# A two-helix minibinder against YbaB

The starting design was a 63-residue minibinder, two helices joined by a loop, set against the nucleoid-associated protein YbaB from Actinoplanes. Every structure and outcome described here was computed, and none was measured in an experiment.

Target sequence: MASNTEPLLDPDAALDQVRAWQGEIDRMLARTRTMSLRMRELRVTASDPRHLVEVTINSSGALLDIRFGPRLPQYDPVHVARIVMATVQTARRQALRLTREIIDETVGPDSTAAREMIISTAESLGEPA

Starting binder: MARVLRRIRRIFFKILRKIKLSLEFGGEDDFERIVLRVLHKKYKKKVIKLFYSVFLDENLEER

Here is the predicted structure of the unmutated complex.
Amino acid sequence: MASNTEPLLDPDAALDQVRAWQGEIDRMLARTRTMSLRMRELRVTASDPRHLVEVTINSSGALLDIRFGPRLPQYDPVHVARIVMATVQTARRQALRLTREIIDETVGPDSTAAREMIISTAESLGEPA
Amino acid sequence: MARVLRRIRRIFFKILRKIKLSLEFGGEDDFERIVLRVLHKKYKKKVIKLFYSVFLDENLEER
């Protein structure tokens, strides 16, 4: 069997290795807690180039606030709707960039968990990962 | 032999219980669930492999 070629481990060394793995798990969970707090506090504000519309979203893409500038009435409603949607998309792209940075700084880049988190965030924001 | 297996099993279930409790109380945090799932899968394999290494070592003592 392939397992018969592996080094045998005495019980005390095995226990030490499991304890080391427990420490690794505890550290990763602590980093994840930090990441989750930063995600919950994340607010992204974007505006159009003419400052007619300003939107604020959270890390899941929910609209928290929208504000209109004084020149907005100069534009017809169809144009305003287009500006709002473009501004929301700008905010969502920035939110994905910022969440990538948070994940990289806490959990670390290029892990399976990090990739799954980025994909999940991109889906929530309606953005390509 | 039995004492070693009990210690390894106790630590293994302690780790799994910690993960299970976190999943039950982390219901609103999708990211914590992702991390816990990945950690559970990764370390379950490692603990099982380690368990068999100890079992093979105990059998060699009898030879």

The binder's first helix lay along the target's Pro11, Leu15, Val18 and Gln22. Its second helix made the broader contact, running from the target's Met117 and Ala113, past Leu29 and Ile25, to Trp21 and Leu9. Each mutant was built on the current lead and compared with it.

## The edges of the interface

The first change, V4R, replaced a first-helix valine that rested on the target's Pro11. The mutant scored above the starting design and became the current lead. Arg4 formed a salt bridge with the target's Asp12, while binder Leu5 and Ile8 took up Pro11. Adding a charge pair while keeping the proline covered probably accounted for the gain.

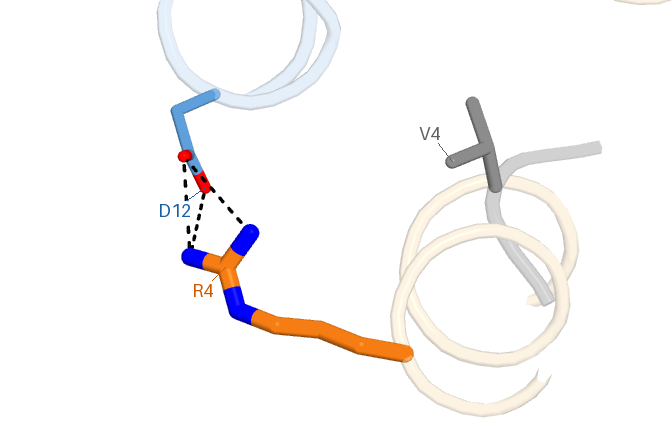
V4R beside the target's Asp12, with the old binder laid onto the new pose, the old side chain gray, the new one orange and the target blue. In every panel, a dashed line is a polar contact in that particular model; some don't hold up in repeat predictions, and the text doesn't count them.

F25E altered a phenylalanine late in the first helix that had no lasting hold on the target. This was computed to be unfavorable. The glutamate found no partner either, and the small shifts in contacts elsewhere offered no clear explanation.

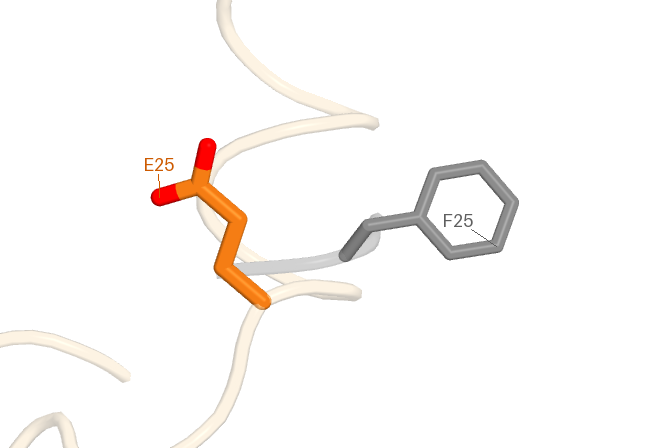
F25E, with the old binder laid onto the new pose and no target residue near enough to draw.

L56A shortened a second-helix leucine that also lacked a consistent target contact. The change was predicted to be harmless, and the current lead stayed. Ala56 remained clear of the target, suggesting that the interface had little use for bulk there.

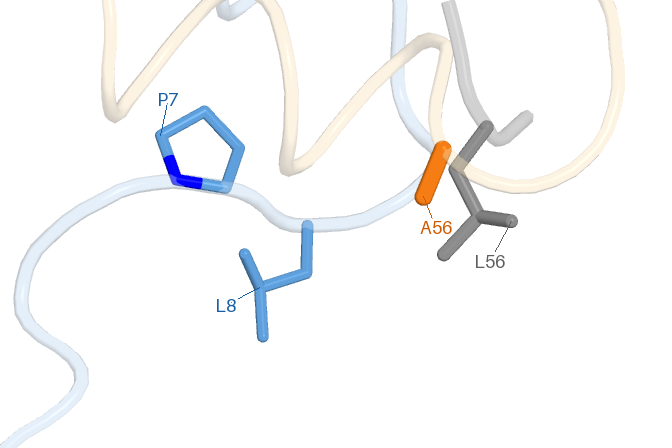
L56A with the target's Pro7 and Leu8.

## The central hydrophobic face

Binder Ile34, early in the second helix, sat against the target's Ala113, Glu116 and Met117. Its replacement, I34Y, was disfavored by the calculation. Tyrosine kept only Glu116, perhaps because its long, flat ring could not settle where the compact isoleucine had fitted.

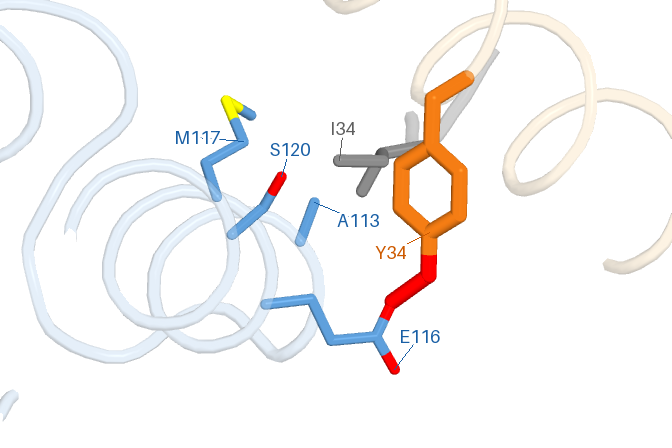
I34Y among the target's Ala113, Glu116, Met117 and Ser120.

Farther along that helix, L50G removed a side chain that reached the target's Leu9, Ala14, Gln17 and Trp21. The mutant scored below the current lead. Glycine merely grazed the target's Leu8. Having no side chain to offer Trp21, and being a poor helix former, it may have cost both packing and rigidity.

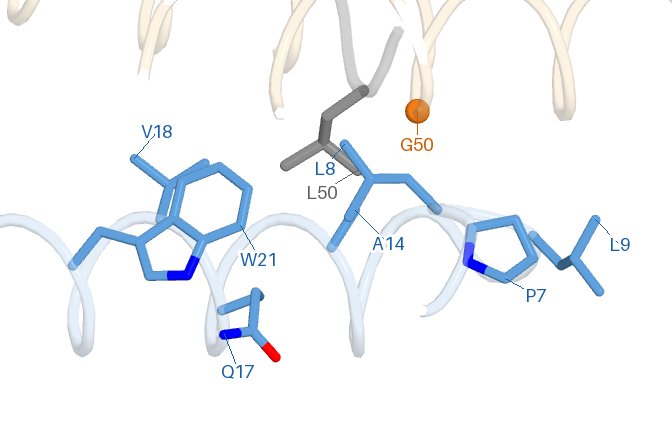
L50G with the target's Pro7, Leu8, Leu9, Ala14, Gln17, Val18 and Trp21.

L36N changed the second-helix leucine that lay against the target's Leu29. It was predicted to be severely damaging. The complex could no longer be modelled with confidence, so no new contacts could be assigned. A polar amide would be a poor partner for leucine, and asparagine might also have weakened the helix.

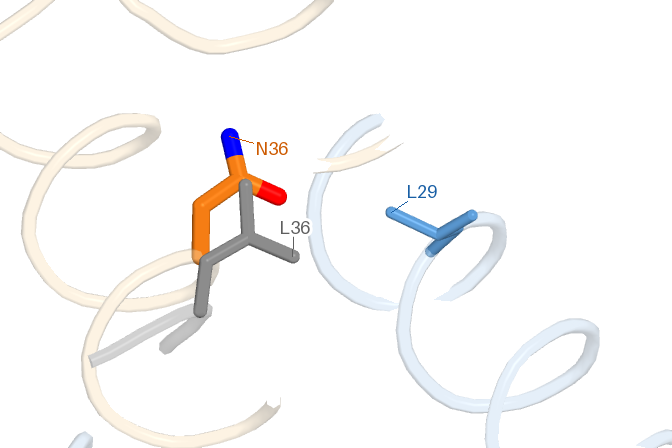
L36N beside the target's Leu29.

On the first helix, Ile19 touched the target's Gln22 and Ile25, and I19K exchanged it for lysine. The calculation strongly disfavored this mutant, which also lacked a reliable docked arrangement. The likely difficulty was a charge placed where a hydrocarbon side chain had covered Ile25.

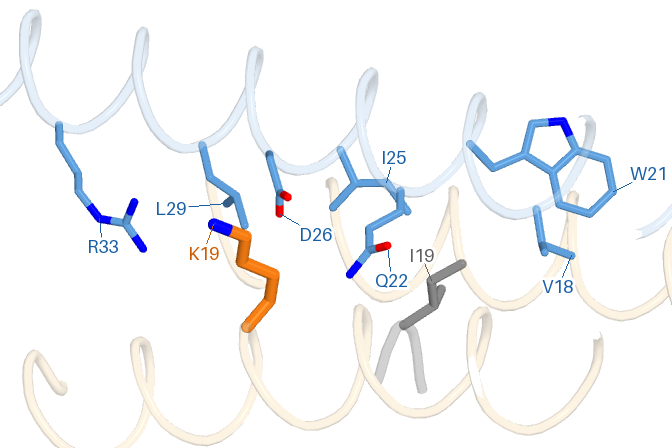
I19K laid onto the earlier design's pose, with the target's Val18, Trp21, Gln22, Ile25, Asp26, Leu29 and Arg33.

Y43N replaced a second-helix tyrosine that spanned the target's Trp21, Glu24 and Ile25 and hydrogen-bonded to Glu24. The change was predicted to be harmful. Asparagine retained only Trp21, and several first-helix contacts rearranged. It was apparently too short to supply the ring's broad surface or reach the glutamate.

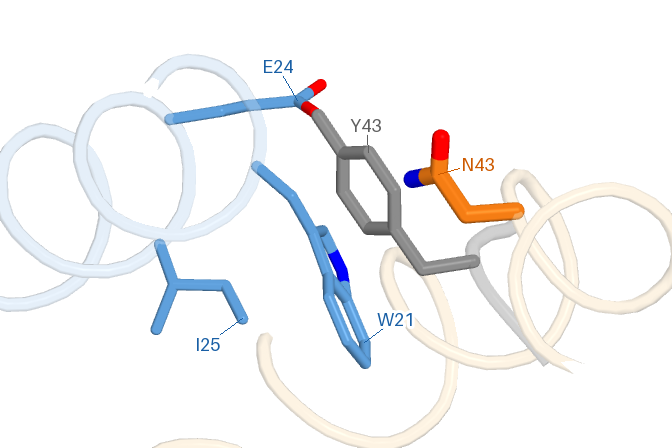
Y43N with the target's Trp21, Glu24 and Ile25.

## Along the target's N-terminal stretch

The next mutant combined L50S and D57Y in the second helix. Leu50 had contacted the target's Leu9, Ala14, Gln17 and Trp21, and Asp57 only its Leu8. Together the changes were computed to be favorable, and both entered the current lead.

Ser50 stayed against Trp21 and hydrogen-bonded to Gln17, neither of which glycine had done. Tyr57 spread across the target's Leu8, Leu9, Asp10 and Pro11, although binder Arg4 lost its salt bridge. The hydrogen bond and the aromatic cover were both plausible contributors, but neither change was tried alone.

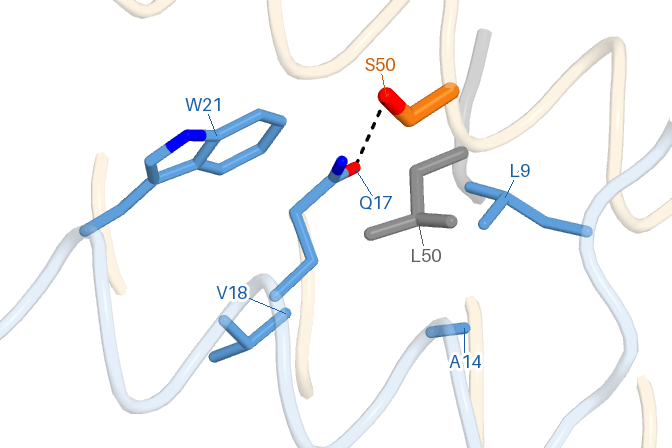
L50S with the target's Leu9, Ala14, Gln17, Val18 and Trp21.

I15L swapped isomers in the middle of the first helix, where isoleucine met the target's Val18, Trp21 and Gln22. It was predicted to be tolerated, with no real gain, and was not kept. Leucine traded Val18 for the target's Ile25, seemingly an even exchange of hydrophobic surface.

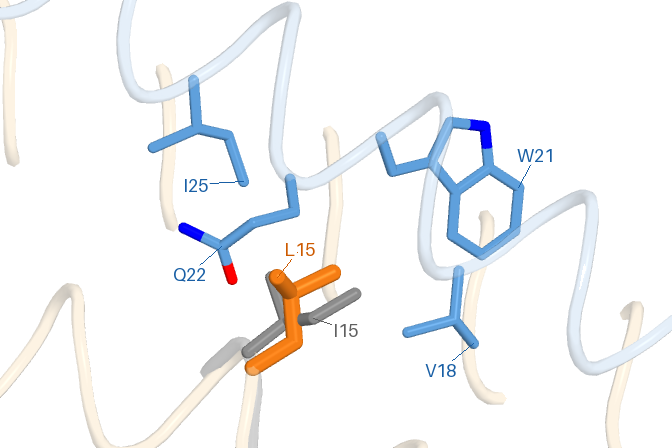
I15L with the target's Val18, Trp21, Gln22 and Ile25.

By then binder Arg7, early in the first helix, had no persistent target contact. R7K preserved its charge and scored below the current lead. Lysine only brushed the target's Leu15, and distant binder Ser53 lost its contact with the target's Leu9. Neither made the cause evident.

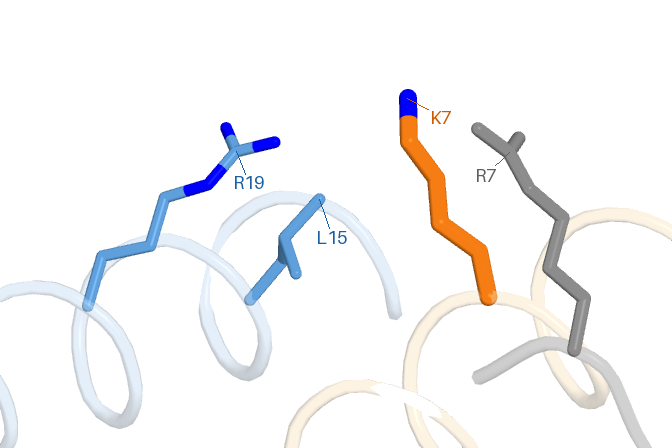
R7K near the target's Leu15 and Arg19, with the old binder laid onto the new pose.

## Along the second helix

V38N and V47A came together, replacing one valine that rested on the target's Thr112 and Ala113 and another that rested on its Trp21. The calculation disfavored the pair. Asn38 kept both neighbors and added a hydrogen bond to the target's Glu116, while Ala47 scarcely reached Trp21. Thinner cover on the tryptophan or a polar group at a hydrophobic site could have been responsible; the two could not be separated.

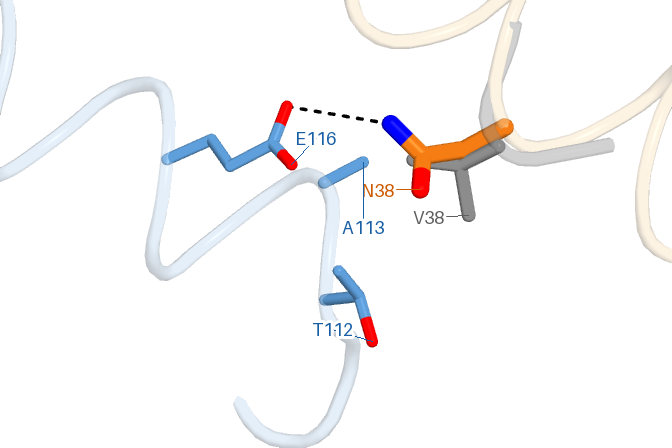
V38N with the target's Thr112, Ala113 and Glu116.

Near the binder's C terminus, Leu60 leaned on the target's Leu8. L60S scored about level with the current lead and was not carried forward. Serine gave up the contact, implying that this outlying leucine pair contributed little.

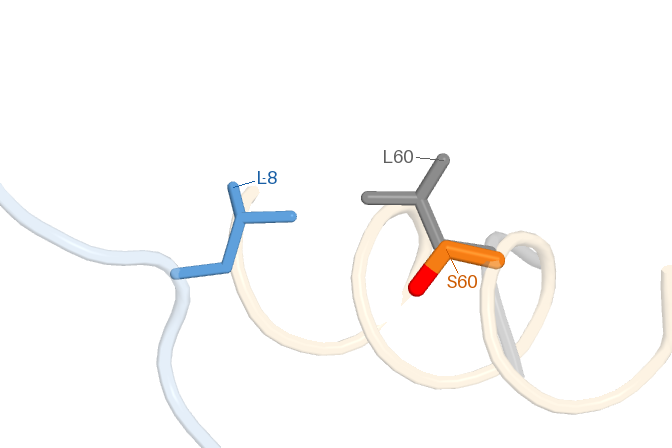
L60S near the target's Leu8.

## The inner face of the first helix

S22L replaced a binder serine that made no regular contact with the target. It was predicted to be advantageous and joined the current lead. Leu22 made light contact with the target's Leu29, while binder Ile19 and Glu32 each lost a contact. So modest a touch hardly settled the cause, but leucine may have extended the hydrophobic patch and steadied the helix.

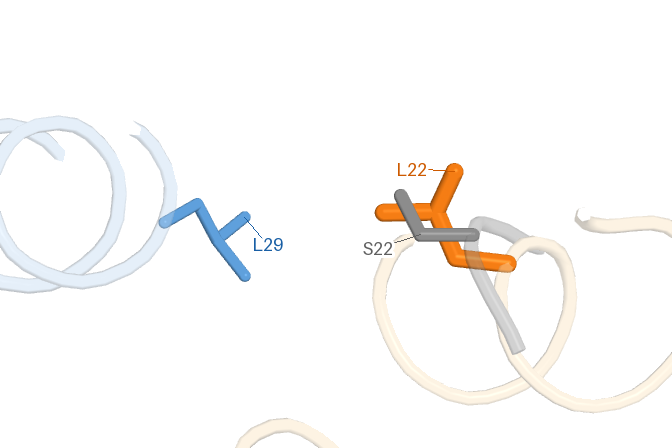
S22L beside the target's Leu29.

Binder Phe12 pressed against the target's Ala14 and Val18, and F12Q put a polar, flexible side chain in its place. This was favored by the calculation, giving a new current lead. Gln12 only skimmed the target's Ala14, Leu15 and Val18. However, binder Leu5 and Arg9 gained the target's Pro11, and binder Ile8 gained Leu15, as a few other contacts lapsed. Removing the ring may have let the start of the helix seat more closely.

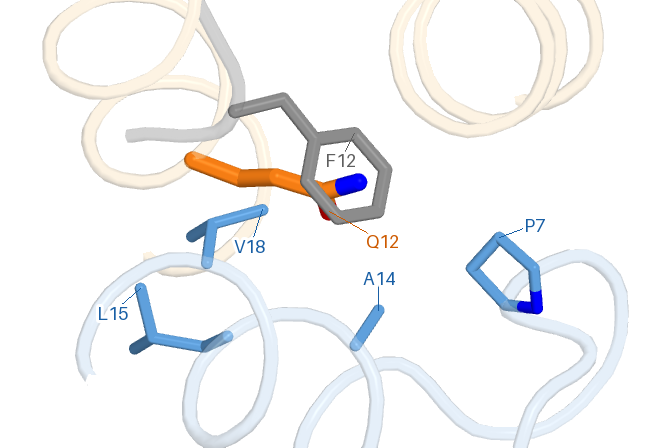
F12Q with the target's Pro7, Ala14, Leu15 and Val18, the old binder laid onto the new pose.

One turn along, L16V shortened a leucine that also touched the target's Val18. The mutant scored far below the current lead. Valine made no sustained target contact. Its shorter reach and weaker preference for helices were likely factors, though one lost contact did not fully explain so large a drop.

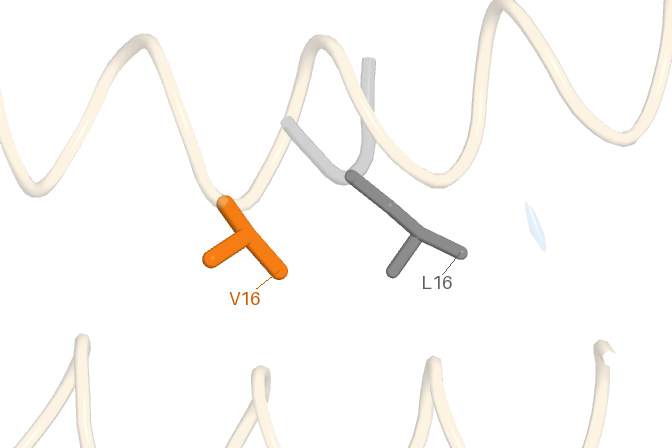
L16V, with the old binder laid onto the new pose and no target residue within drawing distance.

## The assembled interface

The best design carried V4R, F12Q, S22L, L50S and D57Y. It scored far above the start, and its interface was modelled with confidence. Arg4 again paired with the target's Asp12, whereas Tyr57's contacts and Ser50's hydrogen bond were no longer among the steady interactions.

Final binder: MARRLRRIRRIQFKILRKIKLLLEFGGEDDFERIVLRVLHKKYKKKVIKSFYSVFLYENLEER

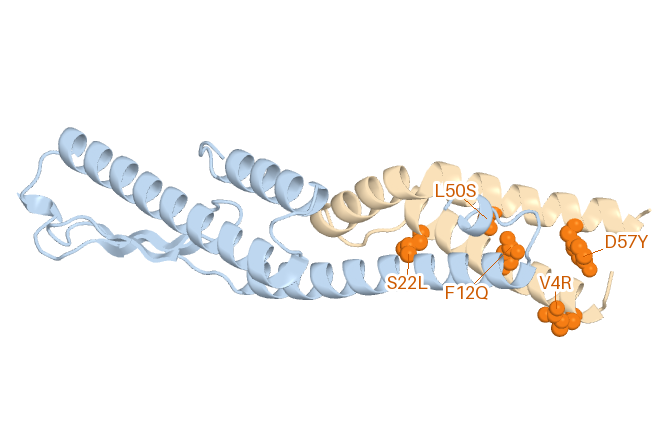
The final complex, with the target pale blue, the binder pale orange and the side chains that differ from the start as orange spheres.

The predictions favored a continuous hydrophobic face against the target's Val18, Trp21, Ile25 and Leu29, extending to Ala113 and Met117. On the binder, that meant leucine at 16, 22 and 36, isoleucine at 19 and 34, and either at 15. Tyrosine suited position 43, where it could cover Trp21 and hydrogen-bond to Glu24. The valines at 38 and 47 were best retained, on the evidence of their joint replacement.

Toward the target's N terminus, the calculations favored binder Arg4 opposite Asp12, glutamine over phenylalanine at 12, and Ser50 together with Tyr57. Positions 56 and 60 tolerated smaller side chains. The changes most strongly disfavored were a charge at 19, a polar amide at 36 and a shorter, β-branched residue at 16. The predictions also argued against tyrosine at 34, asparagine at 43 and glycine at 50, and against assuming that Arg7 or Phe25 was expendable for lack of a steady target contact.